Substitutions in a minibinder against chorismate mutase

The surface covered by the binder was a largely helical stretch of an actinomycete chorismate mutase, polar at one end and more hydrophobic at the other. The binder was a helical miniprotein of 82 residues.

Target sequence: MFGNETARRSTVILAVPLAALTVGGTQAMAASEKTVTDTAGHAFGRLGPLSDLVVERLRVGDRVAASKFGTDKPIDDPAREEQELASVRTRAFALGLDPERTAAFFSDQITASKVVQRGLFDRWTAHPEQAPTTRPDLTEIRAELDELTTSLLTELAATNDAREPGAPCRVDVLEAQISADVVDHLDELHRTALRTALQSLC

Starting binder sequence: SKEEEMKQILLDLHDVVDRLVEEGNEKAAEIQMKIASNASEENLTREILQEILDMAKEVQGEGSEALSEAIEKLDEYIKSLA

This is the structural model for those sequences.
């Protein structure tokens, strides 16, 4: 049995490409033809690649939670968070991005990661049989986060014009968010975190 | 452009002190915070750039040859504003 797989495949593929068709001229060329071939793991639209990177960062949060659960290590690390935000402000400035908007976006990434981590702690506390059996190495995770920070900054620079505040940006974010949710099979916790992660993008 | 040169110099300076910051060097962390808190063209006056340069020189002996090169580039940039 395919469970949600058949319904998800038929409904999501048709809805997302057809939603692009119903929006008309601005999305018709890119959405209708690319979304059929790109639905195999990629969010849709101009902000799709950015949303894919955000989901990847949220999944790193799963491993951070697994590393910390059952230890004295806190979820909050204000000194490291402030250092990361300072770094992204400087790097955004050098890339021609608005440092304040970029810092707000990364602050949202940190907040969204904490949403995931706290939610997983609650889930594993209530359901110990679901708790992780391995403890990922935080040092390796932090190196991976550094690489994701670079990739996110690159994609923010590439989409800077598409992210002018306003309704077109908000529509593009919604398209990317909904398609990423479906393509990555997000549960409620990660769906909520993704909304948080994208809230300052426009 | 001179603005793009300034941005690259400050980014290089931020990057070359990263290891010192990771090792717990508080003065190196203050350099990164000073750059980040002033990261706009209107805030990066000659006076602010000079303060950043002076802070960088305080950790020069603890840093790499790349830090010495970044310091030299910033010093030359500031002199070009006169």
């Amino acid at each position: 049995m395919f469970g949600n797989e058949t319904a998800r495949r038929s409904t999501v593929i048709l809805a997302v490409p057809l939603a692009a068709l119903t929006v008309g001229g601005t999305q018709a060329m890119a959405a209708s033809e690319k979304t059929v071939t790109d639905t195999a793991g990629h969010a849709f639209g101009r902000l799709g690649p950015l949303s894919d990177l955000v989901v990847e960062r949220l999944r790193v949060g799963d491993r951070v939670a697994a590393s910390k659960f059952g230890t004295d290590k806190p979820i909050d690390d204000p000194a490291r968070e402030e250092q990361e935000l300072a770094s992204v402000r400087t790097r955004a400035f050098a890339l021609g991005l608005d440092p304040e908007r970029t810092a707000a976006f990364f602050s949202d990434q940190i907040t969204a990661s904490k949403v995931v981590q706290r939610g997983l702690f609650d889930r594993w506390t209530a359901h110990p049989e679901q708790a992780p059996t391995t403890r990922p190495d935080l040092t390796e995770i932090r190196a991976e986060l550094d690489e994701l920070t670079t990739s996110l900054l690159t994609e923010l620079a590439a989409t800077n014009d598409a992210r002018e505040p306003g309704a077109p940006c908000r529509v593009d974010v919604l398209e990317a968010q909904i398609s990423a949710d479906v393509v990555d099979h997000l549960d409620e916790l990660h769906r909520t975190a993704l909304r948080t992660a994208l809230q300052s993008l426009c | 452009s001179k603005e793009e040169e300034m941005k690259q110099i400050l980014l290089d300076l931020h990057d070359v002190v990263d290891r010192l910051v990771e090792e717990g060097n508080e003065k190196a962390a203050e350099i990164q915070m000073k750059i980040a808190s002033n990261a706009s063209e209107e805030n990066l006056t000659r006076e602010i750039l000079q303060e950043i340069l002076d802070m960088a020189k305080e950790v020069q002996g603890e840093g790499s040859e790349a830090l010495s090169e970044a310091i030299e580039k910033l010093d030359e940039y500031i002199k070009s504003l006169a």

From the binder's first helix, Met6, Lys7 and Leu11 covered the region of the target's Phe93 and Ala94, His14 met Ser87 and Thr90, and Val21 reached Gln83. Its second helix lay along the target from Glu82 to Thr90, and the following loop closed around Phe93. All structures and effects on binding were computational judgments from a structure prediction model, not measurements. Each round modified the best design so far, termed the incumbent.

1. Ala39→Leu enlarged a binder loop residue that rested against the target's Phe93. The predicted effect was strongly negative. The model found no reliable placement for the variant, possibly because a branched side chain crowded the space between loop and target.

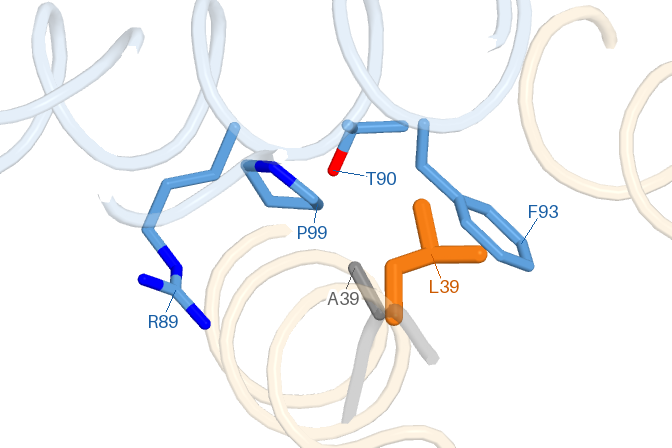
Ala39→Leu is overlaid on the earlier pose, with the old side chain gray, the new one orange, and target Arg89, Thr90, Phe93 and Pro99 blue. These views use one predicted model apiece and draw its polar contacts as dashes; the description keeps to bonds found in a majority of the models.

2. Ala39→Asn placed a polar amide at the same contact with Phe93. This variant was less likely to bind, by the model. Asparagine kept that contact and reached the target's Pro99, but the binder's Glu41 lost its contact with Phe93. Together with the leucine result, this suggested that the position suited a small residue.

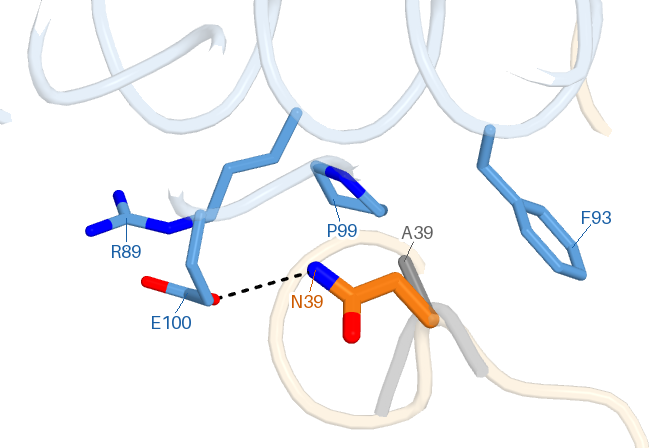
Ala39→Asn is shown with target Arg89, Phe93, Pro99 and Glu100.

3. Leu10→Pro altered a first-helix residue that only grazed the target's Thr90. The substitution was predicted to improve binding, and the variant became the incumbent. Proline made no persistent target contact, but the neighbouring Leu11 gained one with Thr90, while Glu41 loosened from Phe93. Proline usually distorts a helix, so a local adjustment may have seated Leu11 better.

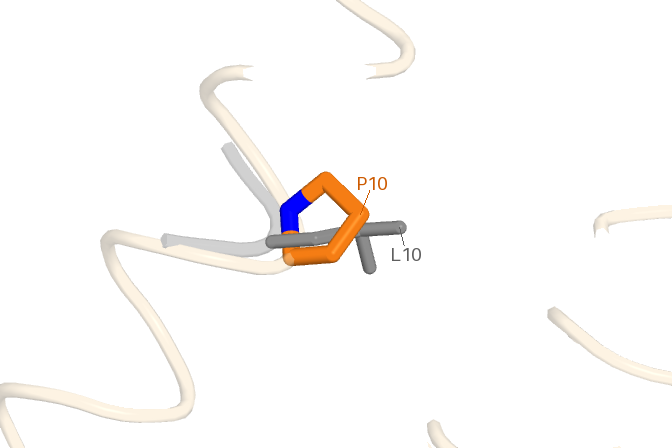
Leu10→Pro is shown with no target residue near enough to draw.

4. Met33→Val shortened a second-helix side chain that lay against the target's Glu82 and Ala86. The predicted effect was negative. Valine only brushed Gln83 and Ala86, probably because it lacked the reach of methionine's long, flexible chain.

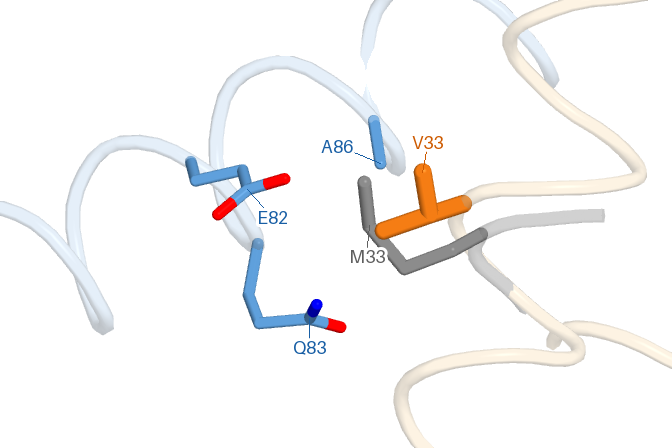
Met33→Val appears beside target Glu82, Gln83 and Ala86.

5. Leu11→Ala and His14→Phe were made together in the first helix, where leucine had touched the target's Thr90, Arg91 and Ala94, and histidine its Ser87 and Thr90. By the model, the variant was far less likely to bind. No dependable complex emerged. Lost hydrophobic bulk at position 11 or lost polarity at position 14 could have been responsible, and this round could not separate them.

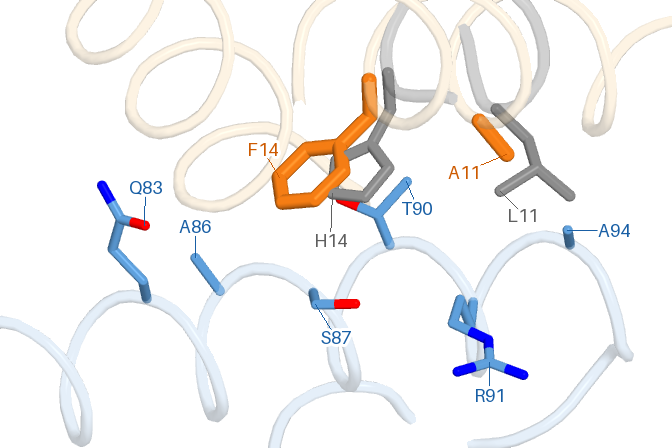
Leu11→Ala and His14→Phe face target Gln83, Ala86, Ser87, Thr90, Arg91 and Ala94.

6. Glu41→Asp removed a methylene group from a binder loop residue in marginal contact with the target's Phe93. It was predicted to impair binding severely, and the binder's position became uncertain. So faint a contact did not explain the result, although drawing the charge nearer the backbone may have disturbed the loop.

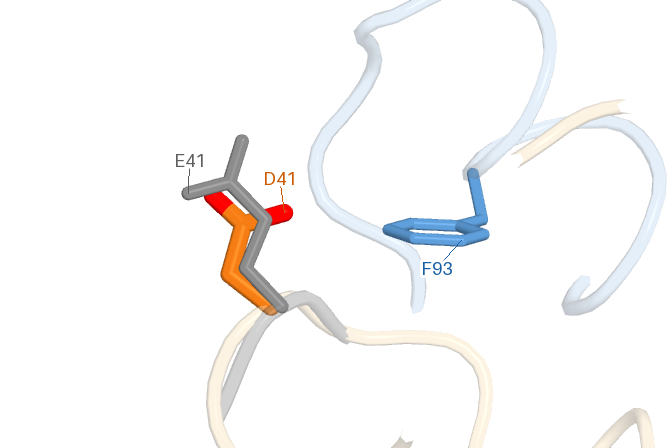
Glu41→Asp is superimposed on the earlier pose near target Phe93.

7. His14→Leu put an aliphatic side chain in place of the imidazole lying on the target's Ser87 and Thr90. The predicted effect was large and negative, with no trustworthy bound arrangement. Both target residues carry hydroxyl groups, which plausibly suited a flat, polar ring better than a branched hydrocarbon.

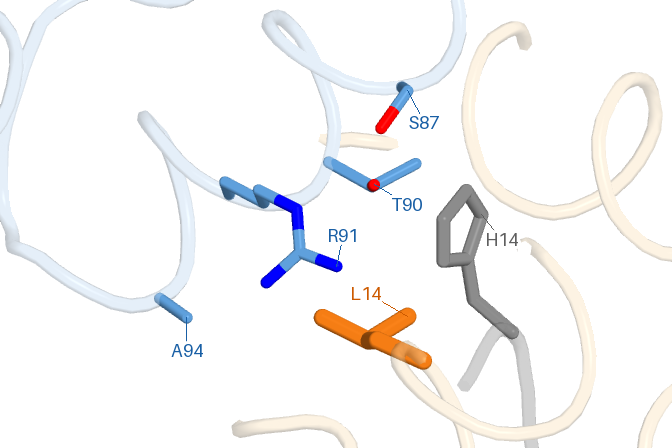
His14→Leu is shown against target Ser87, Thr90, Arg91 and Ala94.

8. Ala36→Gly removed a second-helix methyl group beside the target's Ala86, while Ser68→Thr changed a fourth-helix residue with no persistent target contact. This variant was far more likely to bind, by the model, and both substitutions joined Pro10 in the incumbent. The Gly36 backbone formed a hydrogen bond to Thr90, whereas Thr68 stayed out of the interface. Elsewhere on the binder, His14 gained a hydrogen bond to Ser87, the Ala29 backbone gained one to Gln83, and Met33 extended its packing to Gln83. Losing the methyl group may have let the helices approach more closely, but neither substitution was tested alone.

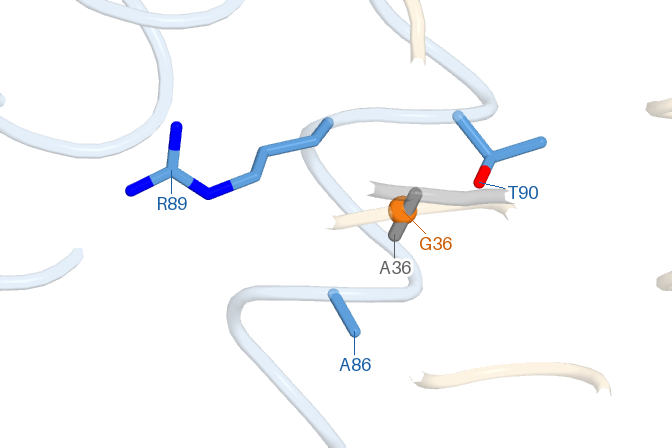
Ala36→Gly appears with target Ala86, Arg89 and Thr90.

9. Lys7→Asn shortened a first-helix residue that lay across the target's Phe93 and Ala94. Relative to the new incumbent, it was predicted to impair binding greatly. The model could not settle on a complex. Lysine's long hydrocarbon stem probably supplied nonpolar packing that a short amide could not.

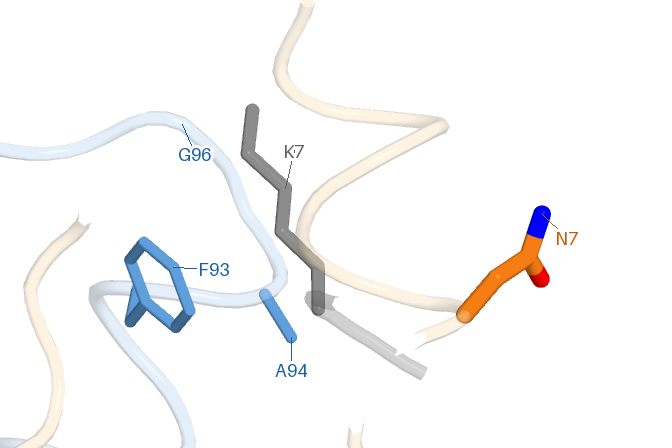
Lys7→Asn is overlaid on the earlier pose beside target Phe93, Ala94 and Gly96.

10. Leu11→Asn introduced a polar group of similar size where the binder's leucine met the target's Thr90, Arg91 and Ala94. Binding became much less likely, by the model, and no reliable placement remained. The methyl groups of threonine and alanine and the stem of arginine presumably formed a patch that needed a hydrophobic partner.

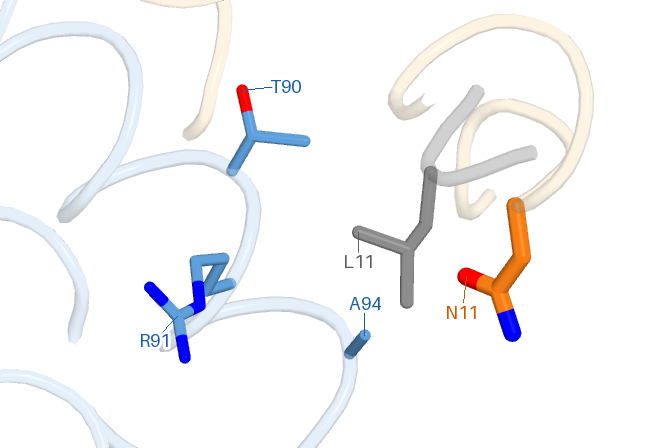
Leu11→Asn is set on the earlier pose with target Thr90, Arg91 and Ala94.

11. Gly36→Glu added a charged side chain where the binder's backbone was hydrogen-bonded to the target's Thr90. A strongly negative effect was predicted, and the variant could not be placed with confidence. The helices probably lay too close here to accommodate glutamate, in keeping with the proposed role of glycine in round 8.

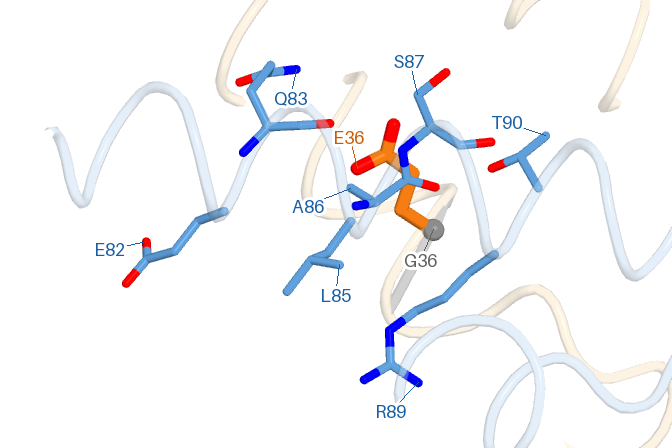
Gly36→Glu is superimposed on the earlier pose among target residues including Ala86, Ser87, Arg89 and Thr90.

12. His14→Gln exchanged the binder's imidazole, which touched the target's Ser87 and Thr90 and was hydrogen-bonded to the former, for an amide. The substitution was predicted to impair binding sharply, leaving the bound geometry unresolved. Since glutamine can also form hydrogen bonds, polarity alone seemed insufficient, and the rigid shape of the ring probably mattered too.

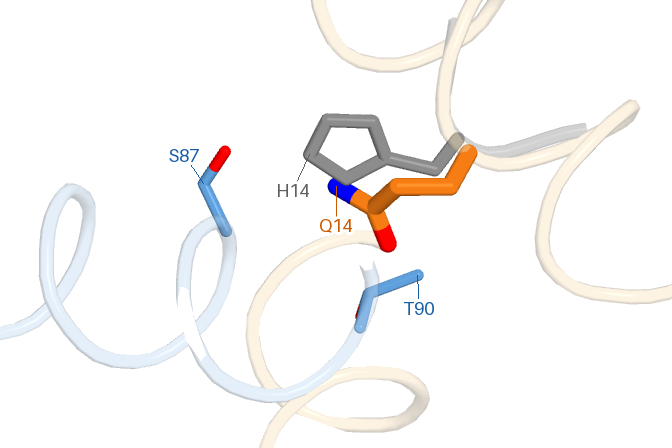
His14→Gln is laid onto the earlier pose next to target Ser87 and Thr90.

13. Pro10→Leu restored the starting residue at a position that skimmed the target's Thr90, and His14→Phe replaced the ring engaging Ser87 and Thr90. The pair made the design far less likely to bind, by the model. Leu10 likewise only skimmed Thr90, while Phe14 lay against Ala86, Ser87 and Thr90 without histidine's hydrogen bond. The binder's Lys7 gained a hydrogen bond to the Phe93 backbone, but Met33 lost Ala86 and Gly36 lost its bond to Thr90. The larger ring may have displaced the second helix, although the reversal at position 10 could also have contributed.

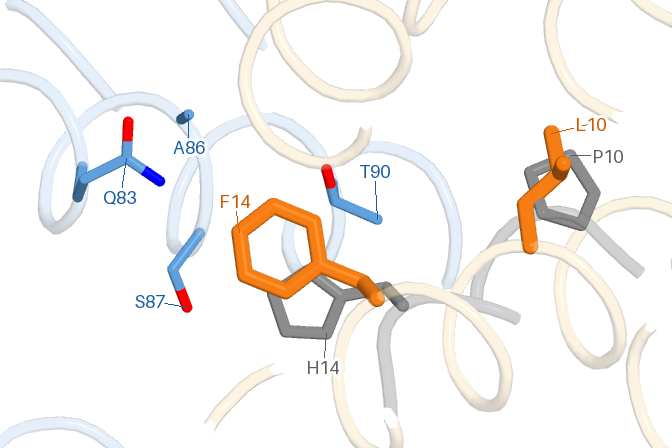
Pro10→Leu and His14→Phe are shown with target Gln83, Ala86, Ser87 and Thr90.

14. Lys7→Ser put a small hydroxyl-bearing residue where lysine covered the target's Phe93 and Ala94. The predicted effect was markedly negative, and no credible complex was obtained. As with asparagine, inadequate reach was a likely cause, though both substitutions also removed a positive charge.

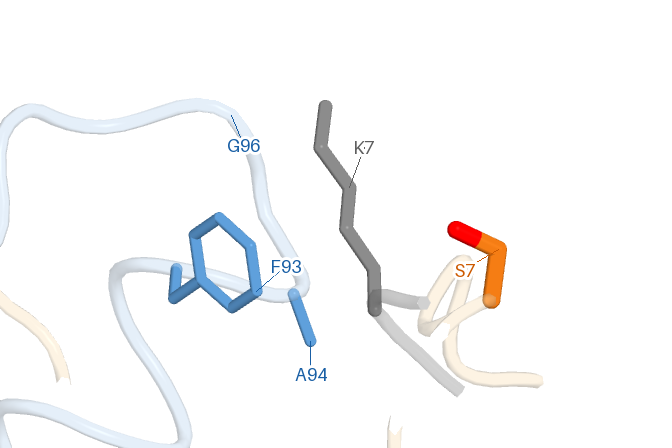
Lys7→Ser is overlaid on the earlier pose near target Phe93, Ala94 and Gly96.

15. Met33→Asn replaced the binder side chain that now spanned the target's Glu82, Gln83 and Ala86. By the model, binding was much less likely, and the binder had no well-defined position. Methionine apparently used the nonpolar portions of these residues, which a shorter, polar side chain would cover poorly.

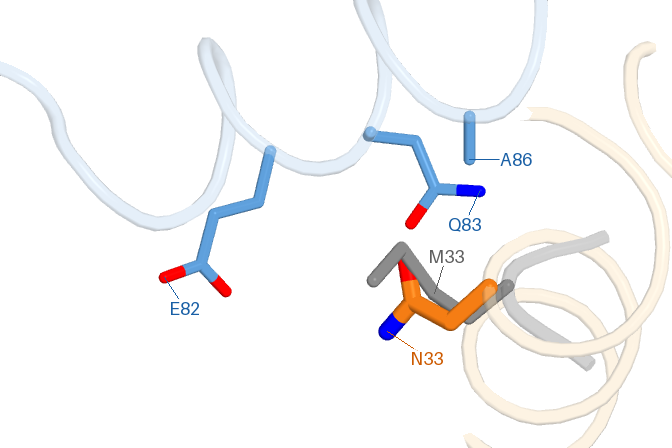
Met33→Asn is set on the earlier pose beside target Glu82, Gln83 and Ala86.

16. Met33→Ser placed a still smaller residue opposite the same Glu82, Gln83 and Ala86. It was predicted to impair binding heavily and gave no dependable interface. The results for valine, asparagine and serine together pointed to a need for length and probably nonpolar character, although valine was tested in an earlier incumbent.

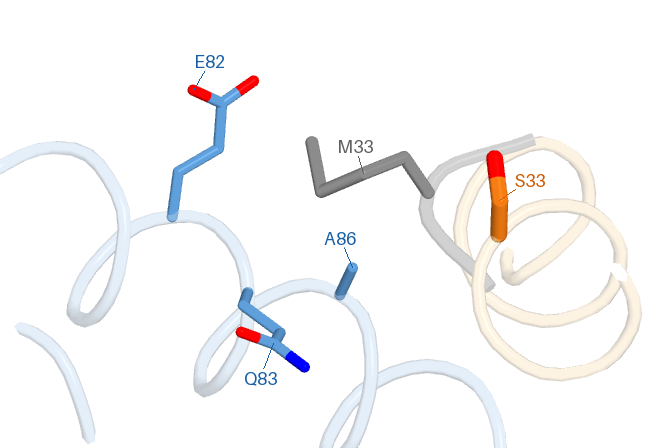
Met33→Ser appears opposite target Glu82, Gln83 and Ala86.

17. Leu11→Tyr introduced an aromatic ring at the binder's contact with the target's Thr90, Arg91 and Ala94. The predicted effect was strongly negative. Tyrosine retained Thr90 and reached Phe93 but gave up Arg91 and Ala94, suggesting that it was too large for the patch that leucine had occupied.

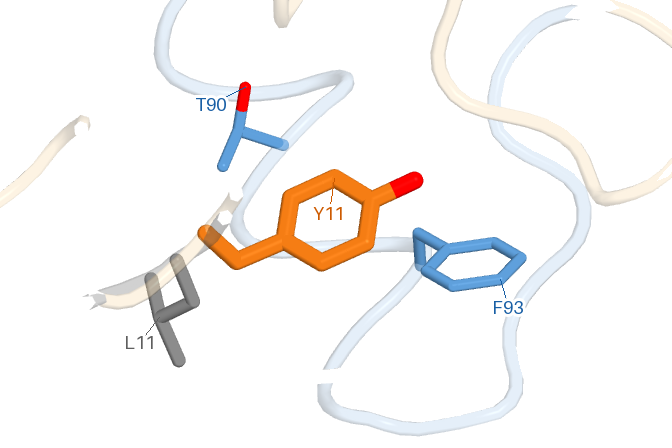
Leu11→Tyr is shown with target Thr90 and Phe93, with the earlier binder laid onto the new pose.

The best design overall was the incumbent from round 8, carrying Leu10→Pro, Ala36→Gly and Ser68→Thr. By the model, it was far more likely to bind than the starting design, and its interface was predicted with confidence.

Final binder sequence: SKEEEMKQIPLDLHDVVDRLVEEGNEKAAEIQMKIGSNASEENLTREILQEILDMAKEVQGEGSEALTEAIEKLDEYIKSLA

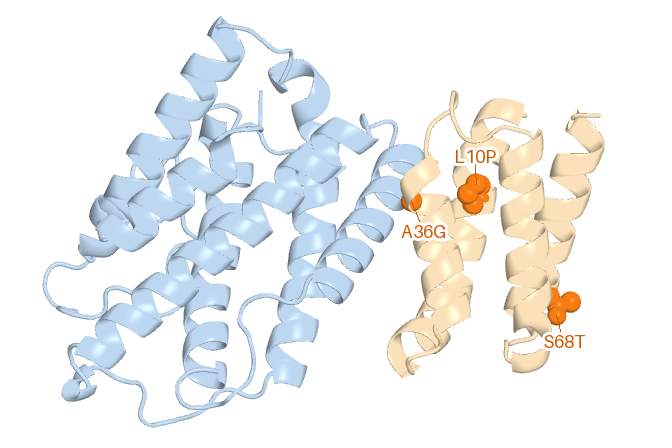
The whole final complex is shown with the target pale blue, the binder pale orange, and side chains that differ from the start as orange spheres.

At the hydrophobic end of the site, the predictions favored enclosing the target's Phe93 with the binder's Met6, Lys7, Ala39, Glu41 and Leu44. Position 7 appeared to need a long side chain and position 39 a small one, while position 41 preferred glutamate to aspartate. In the middle, they favored a medium-sized aliphatic Leu11 against the target's Thr90, Arg91 and Ala94, and the polar ring of His14 against Ser87. On the second helix, they favored the long, nonpolar Met33 across the target's Glu82, Gln83 and Ala86, and Gly36 with its backbone bonded to Thr90, although the gain with glycine was never separated from Thr68. Pro10 seemed to help indirectly. The binder's Val21, Ala29 and Gln32 engaged Gln83 and its Ile35 met Thr90, but these, like Met6 and Leu44, were never varied. The changes to avoid, by the model, were added bulk at positions 36 and 39, shorter side chains at 7, 33 and 41, a polar or large aromatic residue at 11, and replacement of the histidine at 14.